Side-chain edits in a minibinder against a bacterial arginine–tRNA ligase

The binder covered a mostly helical surface of a bacterial arginine–tRNA ligase, the enzyme that attaches arginine to its tRNA. This surface ran from a short loop, along a helix with exposed nonpolar side chains, to a cluster of arginine and lysine residues. The binder was an 80-residue chain that met the target with two helices and the loop between them.

Target sequence: MPGRNLDYVFTWEKLLAFDGNTAPYILNAYVRSRSILRKAGIHSSPNHSILLEKPEEEELSRHLLRLGDIVELAASDRKPHHLCGYLFETAGMFHRFFEACPVLQAGSDPLQKSRFTLVGLTGDILREGLGLLGISTLEEM

Starting binder sequence: DDDDDEDEEIAELAEKLLNRLEKAKLSDKDKSYYAAALIDVLEEMIEDAEEFDDNEELLKKFKKLYKRASDLYEEAIKKQ

In silico complex, binder last:
Amino acid sequence: MPGRNLDYVFTWEKLLAFDGNTAPYILNAYVRSRSILRKAGIHSSPNHSILLEKPEEEELSRHLLRLGDIVELAASDRKPHHLCGYLFETAGMFHRFFEACPVLQAGSDPLQKSRFTLVGLTGDILREGLGLLGISTLEEM
Amino acid sequence: DDDDDEDEEIAELAEKLLNRLEKAKLSDKDKSYYAAALIDVLEEMIEDAEEFDDNEELLKKFKKLYKRASDLYEEAIKKQ
Repeated sequence: MPGRNLDYVFTWEKLLAFDGNTAPYILNAYVRSRSILRKAGIHSSPNHSILLEKPEEEELSRHLLRLGDIVELAASDRKPHHLCGYLFETAGMFHRFFEACPVLQAGSDPLQKSRFTLVGLTGDILREGLGLLGISTLEEM
Repeated sequence: DDDDDEDEEIAELAEKLLNRLEKAKLSDKDKSYYAAALIDVLEEMIEDAEEFDDNEELLKKFKKLYKRASDLYEEAIKKQ
């Protein structure tokens, strides 16, 4: 296995430079979220109450709630980079959540169900966002 | 099946991303980082296909894409 490191410095210039080159990072986060659910035997998005034990859970949850506003902004400006930036941040927050918040080994059943729900919500958003980016970004290149 | 449909969509997207990355005006460092992200994606998809799926054609496609991503990564690393 090559010595890969996904913890790298990202600058606003790269994000604003326009492109689906961040899409590999976003796709990575999506496939990870799907893998977590499938390995746990979960084949549809869970819908349990959200519990915010750790800051990483709170920051991810608050970020996911912004999706509607971000989609509206991207549509209003006709600029997909708002969505791309949002999804890149989502992927980053998801990775921090996954590292800080054990999902399979959560301390209680309600907390585990909450964390699976966050994994599923994140995956749904990443998939929907990649679909939108795939139509507008990859086709234009 | 729905799972096969999604996996085919992921393969198509990964292929489009590889095509774009190979042509991108990015530093060798950035190309290696994005190639590594695709390698991780493709490793997960291969593992899933070997464990849960019996679609041998799709597995072969993931393996071909994995080699392309690995070649791109190694090329970018050599130029650093």

Every structure and outcome described here came from a computer prediction of the interface, and none from an experiment. Each variant was built on the running best, initially the starting design, and compared with it. All edits were to the binder.

1. Met45Ser, in the second helix, ranked worse than the starting design. Methionine had lain against target Val31 and Arg34, whereas serine only grazed Val31. The binder shifted, and its Asp48 lost a salt bridge to Arg34, although its first helix made new contacts with target Arg34 and Arg38. Serine was probably too short and polar to cover the surface that methionine had covered. Met45 was retained.

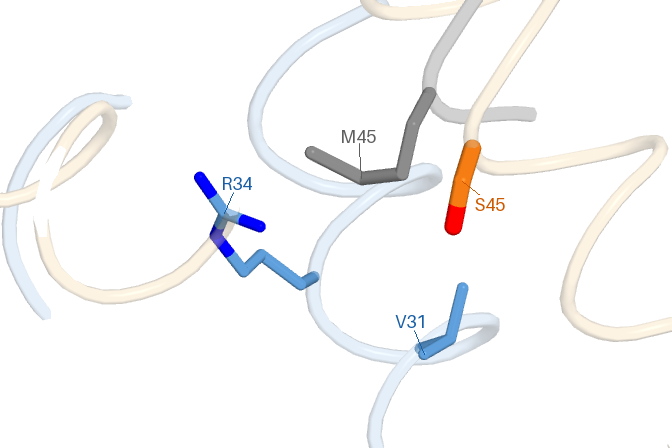
Met45Ser is shown beside target Val31 and Arg34, with the old side chain in gray, the new one in orange and target residues in blue. The close-ups each come from a single predicted structure, whose polar contacts are dashed; the text counts only contacts that most of the models share.

2. Glu44Val, one position earlier, was predicted to improve binding and became the running best. Glutamate had touched target Val31, hydrogen-bonded to Ser35 and formed a salt bridge with Lys39. Valine kept only the Val31 contact, but binder Ile10 now reached Val31 too, and binder Asp48 took over the hydrogen bond to Ser35. Binder Arg20 also paired with target Glu13, while Met45 and Asp48 lost contacts with target Arg34. A nonpolar neighbor for Val31 was apparently worth more than the glutamate's polar bonds, which can contribute little when exposed to water.

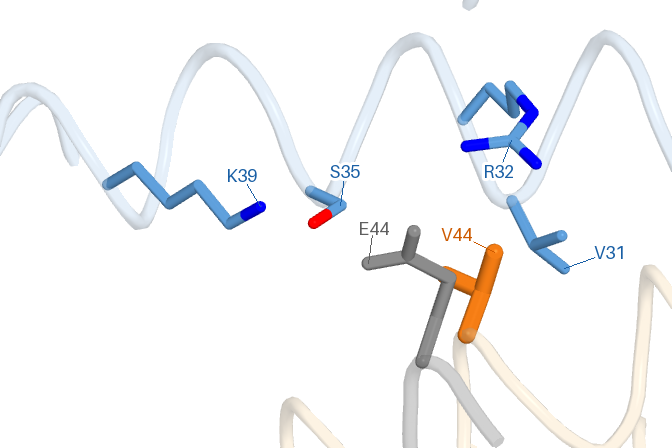
Glu44Val is shown with target Val31, Arg32, Ser35 and Lys39.

3. Tyr33Trp, early in the second helix, left the ranking about the same. Tyrosine had only brushed target Tyr25, while the larger indole ring rested against both Tyr25 and Phe88. Elsewhere, binder Arg20 lost its salt bridge with target Glu13. The added aromatic contact brought no net predicted benefit, and the edit was not kept.

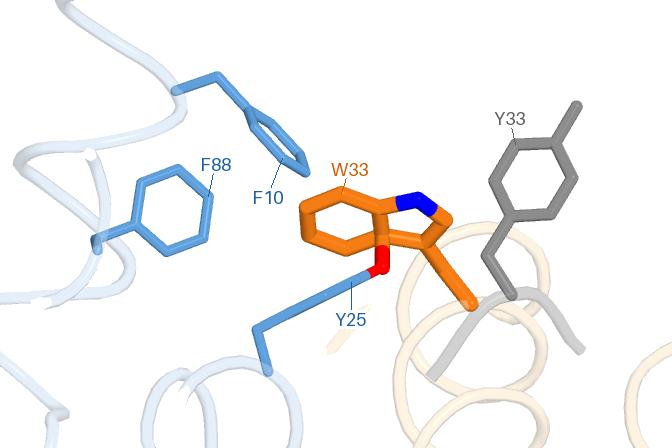
Tyr33Trp is shown with target Phe10, Tyr25 and Phe88.

4. Lys16Arg/Val41Asn ranked worse. In the first helix, position 16 traded contact with target Met141 for Leu138. In the second, Val41 had sat against target Leu27, Asn28 and Val31; asparagine made hydrogen bonds to the backbone of Pro24 and Asn28 but lost Val31. The binder moved, and its Glu6 let go of target Tyr30. A polar amide in largely nonpolar surroundings was a plausible cause, though the two edits were not tested separately. Neither was carried forward.

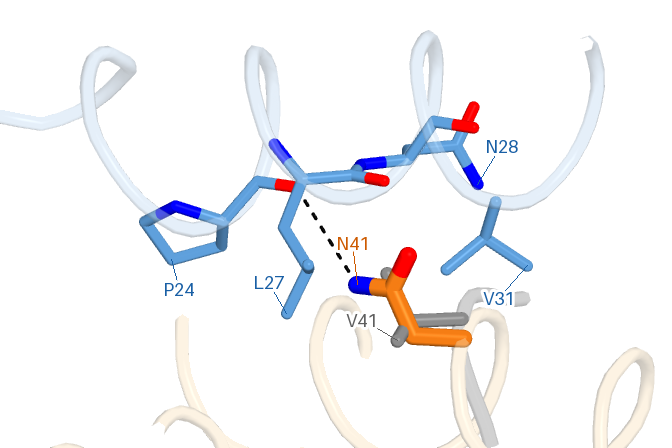
Val41Asn is shown with target Pro24, Leu27, Asn28 and Val31.

5. Glu6Met/Phe52Trp was predicted to impair binding and was set aside. Glu6, in the first helix, had made a hydrogen bond to target Tyr30 and salt bridges to Arg34 and Arg127. Methionine lay against Tyr30, Arg127 and Leu130 but could replace none of those bonds. In the second helix, Phe52 had rested on target Arg38 and Lys39, whereas tryptophan made only glancing contact with Arg38. The binder shifted, and its Asp48 left target Ser35 for Arg34. Each edit gave up interactions, so either could have been responsible.

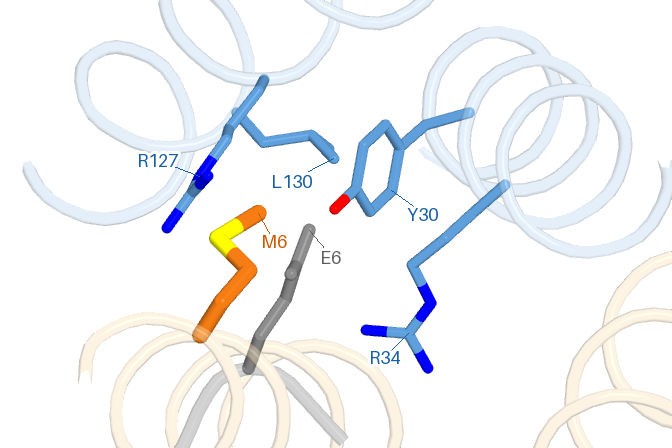
Glu6Met is shown with target Tyr30, Arg34, Arg127 and Leu130.

6. Glu9Arg/Asp30Glu/Ala37Ser ranked better, and all three edits entered the running best. The local contacts offered little explanation. Glu9 and Asp30 had lacked stable partners; now Arg9 sat near the like charge of target Arg127, and Glu30 just reached target Thr11 and Lys14. Ser37 kept alanine's contact with target Pro24 but lost Tyr25. The more suggestive changes were at the start of the first helix, where binder Asp3 gained a backbone hydrogen bond and a salt bridge with target Arg34, and binder Asp7 paired with Arg38, although Glu6 lost its bridge to Arg34. No single edit could be credited.

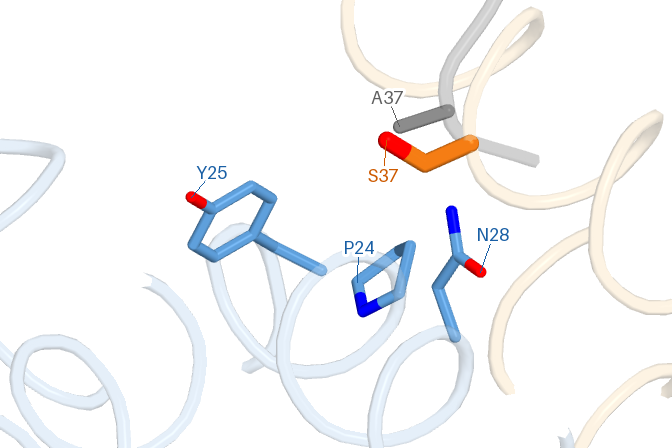
Ala37Ser is shown with target Pro24, Tyr25 and Asn28.

7. Ser37Ala, which reversed one of those edits, made no appreciable difference to the ranking. Alanine regained target Tyr25 alongside Pro24, and salt bridges appeared from binder Asp3 to target Arg38 and from binder Glu30 to target Lys14. Either small side chain seemed to fit, which suggested that serine had not been essential to the preceding gain. The running best kept Ser37.

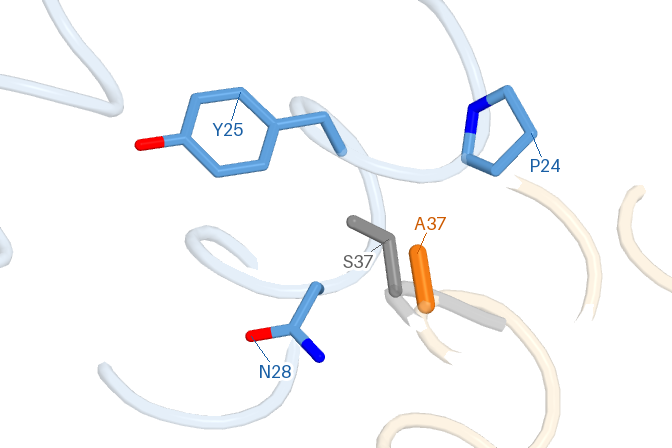
Ser37Ala is shown with target Pro24, Tyr25 and Asn28.

8. Glu6Tyr/Arg20Asn, both in the first helix, ranked far worse. Tyrosine touched target Tyr30 and Arg127 but lacked the glutamate's hydrogen bond to the former and salt bridge to the latter. Arg20 had bonded to the backbone of target Asp19 and paired with Glu140, while the shorter asparagine found no lasting partner. Binder Asp3 and Asp7 also lost bonds to target Arg34 and Arg38, respectively. Polar links had thus gone from both ends of the helix, and the damage could not be divided between the edits. Both were discarded.

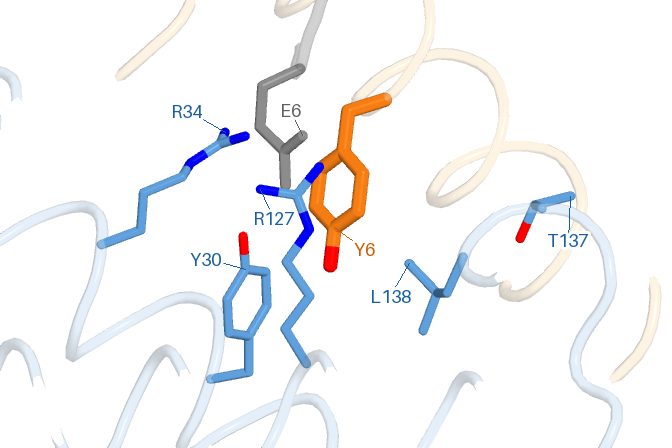
Glu6Tyr is shown with target Tyr30, Arg34, Arg127, Thr137 and Leu138.

9. With Leu13Ala/Tyr33Ala, the ranking stayed about level. Leu13, in the first helix, had contacted target Leu27 and Leu130, and alanine kept only a faint touch on Leu27. Position 33 exchanged marginal contact with target Tyr25 for marginal contact with Asn21, which binder Tyr34 no longer reached. Since two large side chains could be trimmed at no clear cost, neither appeared to be an anchor. The running best was unchanged.

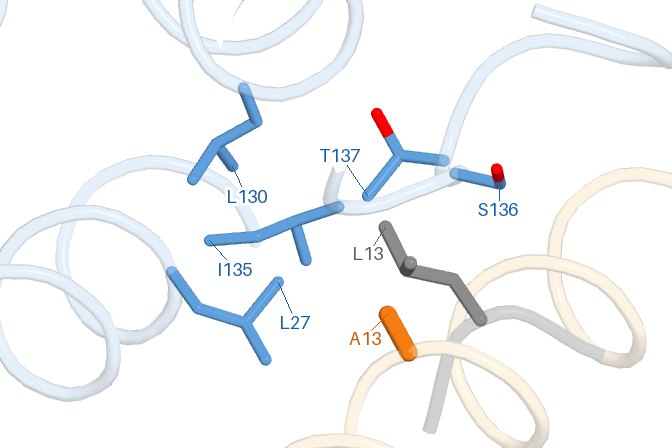
Leu13Ala is shown with target Leu27, Leu130, Ile135, Ser136 and Thr137.

10. Val41Tyr was predicted to impair binding severely and was rejected. Tyrosine met the same target residues as valine, Leu27, Asn28 and Val31, and binder Ser37 even gained a backbone hydrogen bond to Asn28. The contacts alone therefore did not explain the loss. A reasonable inference, consistent with the asparagine in variant 4, was that this central site suited a compact nonpolar side chain and accommodated bulk or polarity poorly.

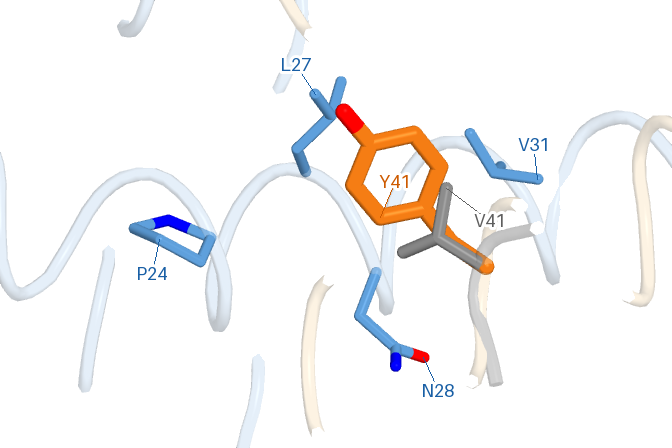
Val41Tyr is shown with target Pro24, Leu27, Asn28 and Val31.

11. Leu13Glu ranked about the same as the running best. Glutamate stayed against target Leu27 but lost Leu130, while binder Arg9 settled against target Arg127. A charge might be expected to fare badly beside leucines, but glutamate can offer its methylene groups while turning its carboxylate toward water. Together with the earlier alanine, this marked position 13 as tolerant. Leucine remained.

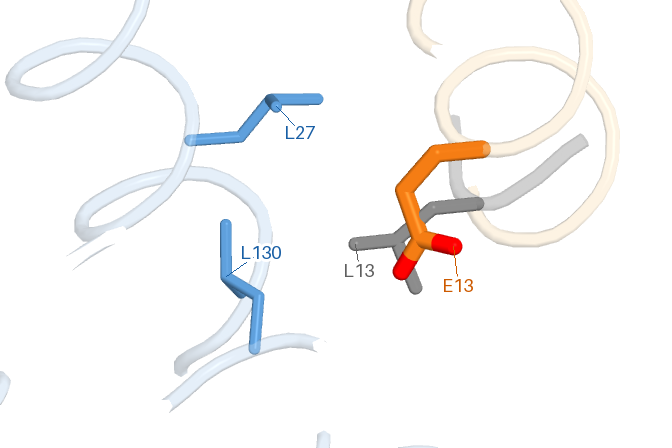
Leu13Glu is shown with target Leu27 and Leu130.

12. Glu30Arg, a charge reversal near the start of the second helix, had no clear effect on predicted binding. Glutamate had skimmed target Thr11 and Lys14, whereas arginine donated a hydrogen bond to the backbone of Phe18. Binder Asp3 also gained a salt bridge with target Arg38. Position 30 seemed to accept either charge, as exposed sites at an interface edge often do, and Glu30 was retained.

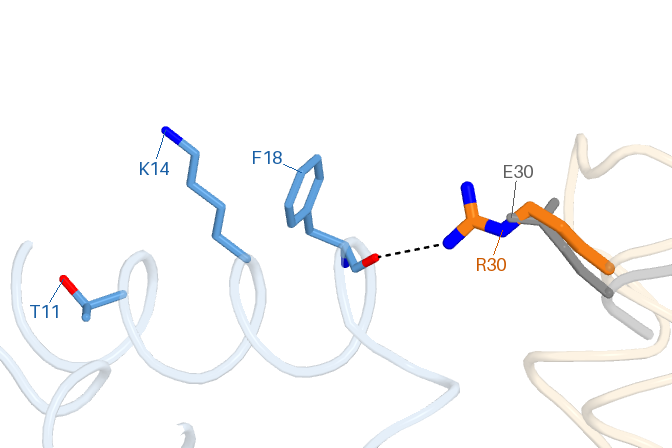
Glu30Arg is shown with target Thr11, Lys14 and Phe18.

13. Arg20Gln also left the ranking essentially unchanged and was not adopted. Glutamine gave up the hydrogen bond to the backbone of target Asp19 and the salt bridge to Glu140, and lay against Trp12 instead. Binder Leu17 lost touch with target Pro24. The arginine's bonds thus appeared dispensable, which pointed toward Glu6Tyr as the main problem in variant 8. That remained an inference, since the shorter asparagine was never tested alone.

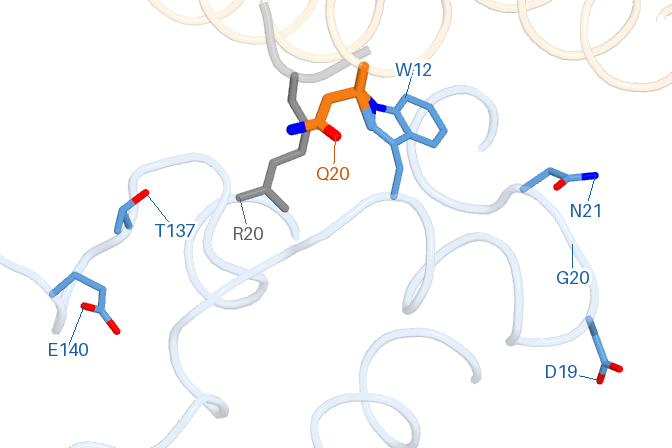
Arg20Gln is shown with target Trp12, Asp19, Gly20, Asn21, Thr137 and Glu140.

14. Asp2Pro/Tyr33Phe ranked better and became the running best. Position 2 had no persistent target contact before or after, but neighboring binder Asp3 gained close contact and a salt bridge with target Arg38. Proline is often favorable in the first turn of a helix and may have steadied it. Phe33 rested on target Tyr25, which tyrosine had only brushed, and binder Glu30 closed in on target Lys14. Tryptophan had also reached Tyr25 without benefit, so that contact alone was a doubtful explanation, and the credit stayed with the pair.

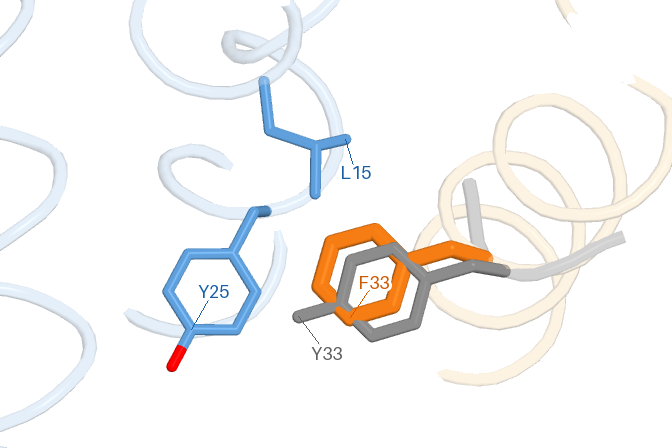
Tyr33Phe is shown with target Leu15 and Tyr25.

15. For Glu6Val/Leu38Phe, predicted binding was far worse, and neither edit was kept. Valine touched target Tyr30 and Arg127 without the glutamate's hydrogen bond or salt bridge. Phe38, in the second helix, contacted target Pro24 as leucine had. The binder shifted, and its Asp3 lost a backbone hydrogen bond to target Arg34 and its hold on Arg38. The larger ring may have contributed, but the result fitted a pattern in which methionine, tyrosine and valine at position 6 each appeared in a poorer design.

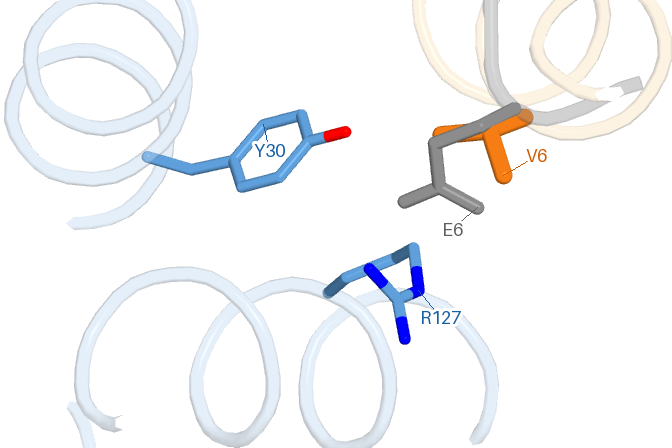
Glu6Val is shown with target Tyr30 and Arg127, with the old binder laid onto the new pose.

16. Leu17Asp, in the first helix, ranked level with the running best. Aspartate touched target Ala23 and Pro24 just as leucine had. Binder Arg20 gained a hydrogen bond to the backbone of target Gly20, and binder Tyr34 reached target Tyr25. These gains may have offset the loss of a nonpolar side chain, or the site may have been open enough to keep a charge hydrated. Leu17 stayed.

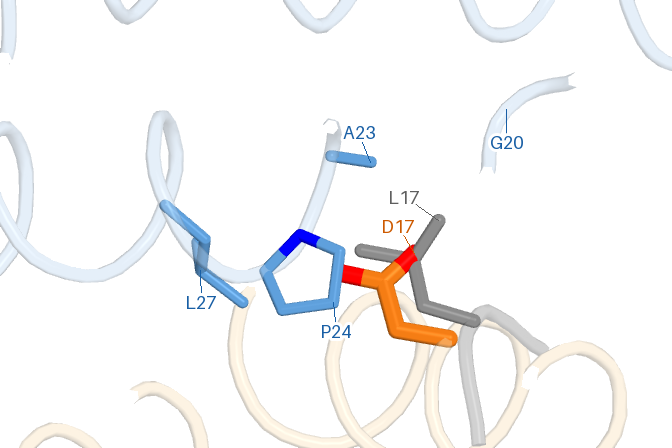
Leu17Asp is shown with target Gly20, Ala23, Pro24 and Leu27.

17. Ala24Val, in the loop between the helices, produced no clear change in rank. Alanine had lightly touched target Asn21, and valine made no sustained contact despite its greater size. Binder Glu30 also slipped off target Lys14. This position seemed to contribute little to the interface, and the edit was not kept.

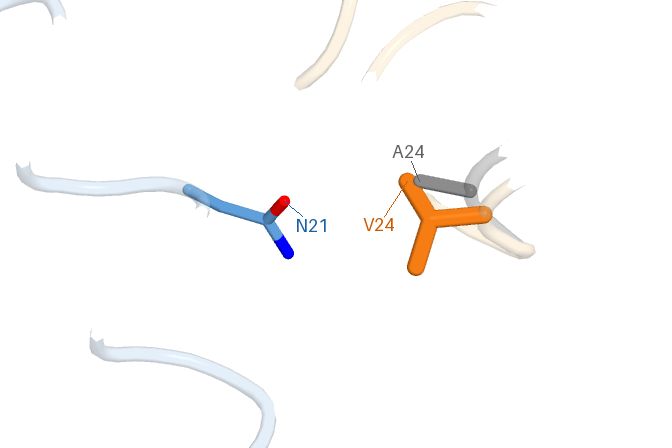
Ala24Val is shown with target Asn21.

The best design overall was variant 14, which carried Asp2Pro/Glu9Arg/Asp30Glu/Tyr33Phe/Ala37Ser/Glu44Val. It ranked far better than the starting design, and its interface was predicted with confidence.

Final binder sequence: DPDDDEDERIAELAEKLLNRLEKAKLSDKEKSFYAASLIDVLEVMIEDAEEFDDNEELLKKFKKLYKRASDLYEEAIKKQ

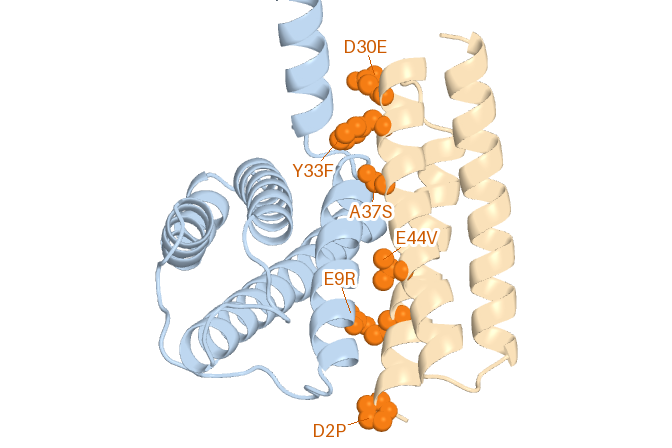
The whole final complex is shown with the target in pale blue, the binder in pale orange and the side chains that differ from the start as orange spheres.

The predictions favored a nonpolar center around target Leu27 and Val31, with compact valines at binder positions 41 and 44 and the longer methionine at 45, joined by Ile10. They also favored an acidic start to the first helix, where binder Glu6 bonded to target Tyr30 and Arg127, and Asp3 and Asp7 engaged the Arg34 and Arg38 region. The case for Glu6 was consistent, although every replacement came with a second edit. Binder Tyr34, Leu38 and a small residue at 37 covered target Pro24, while Glu47, Asp48 and Phe52 met target Ser35, Arg38 and Lys39; of these binder positions, only 37 was varied alone.

Binder positions 13, 17, 20, 24, 30 and 33 tolerated substitution, and extra contacts there did not reliably help. The predictions argued against a bulky or polar side chain at 41, a short polar one at 45, and the loss of the carboxylate at 6.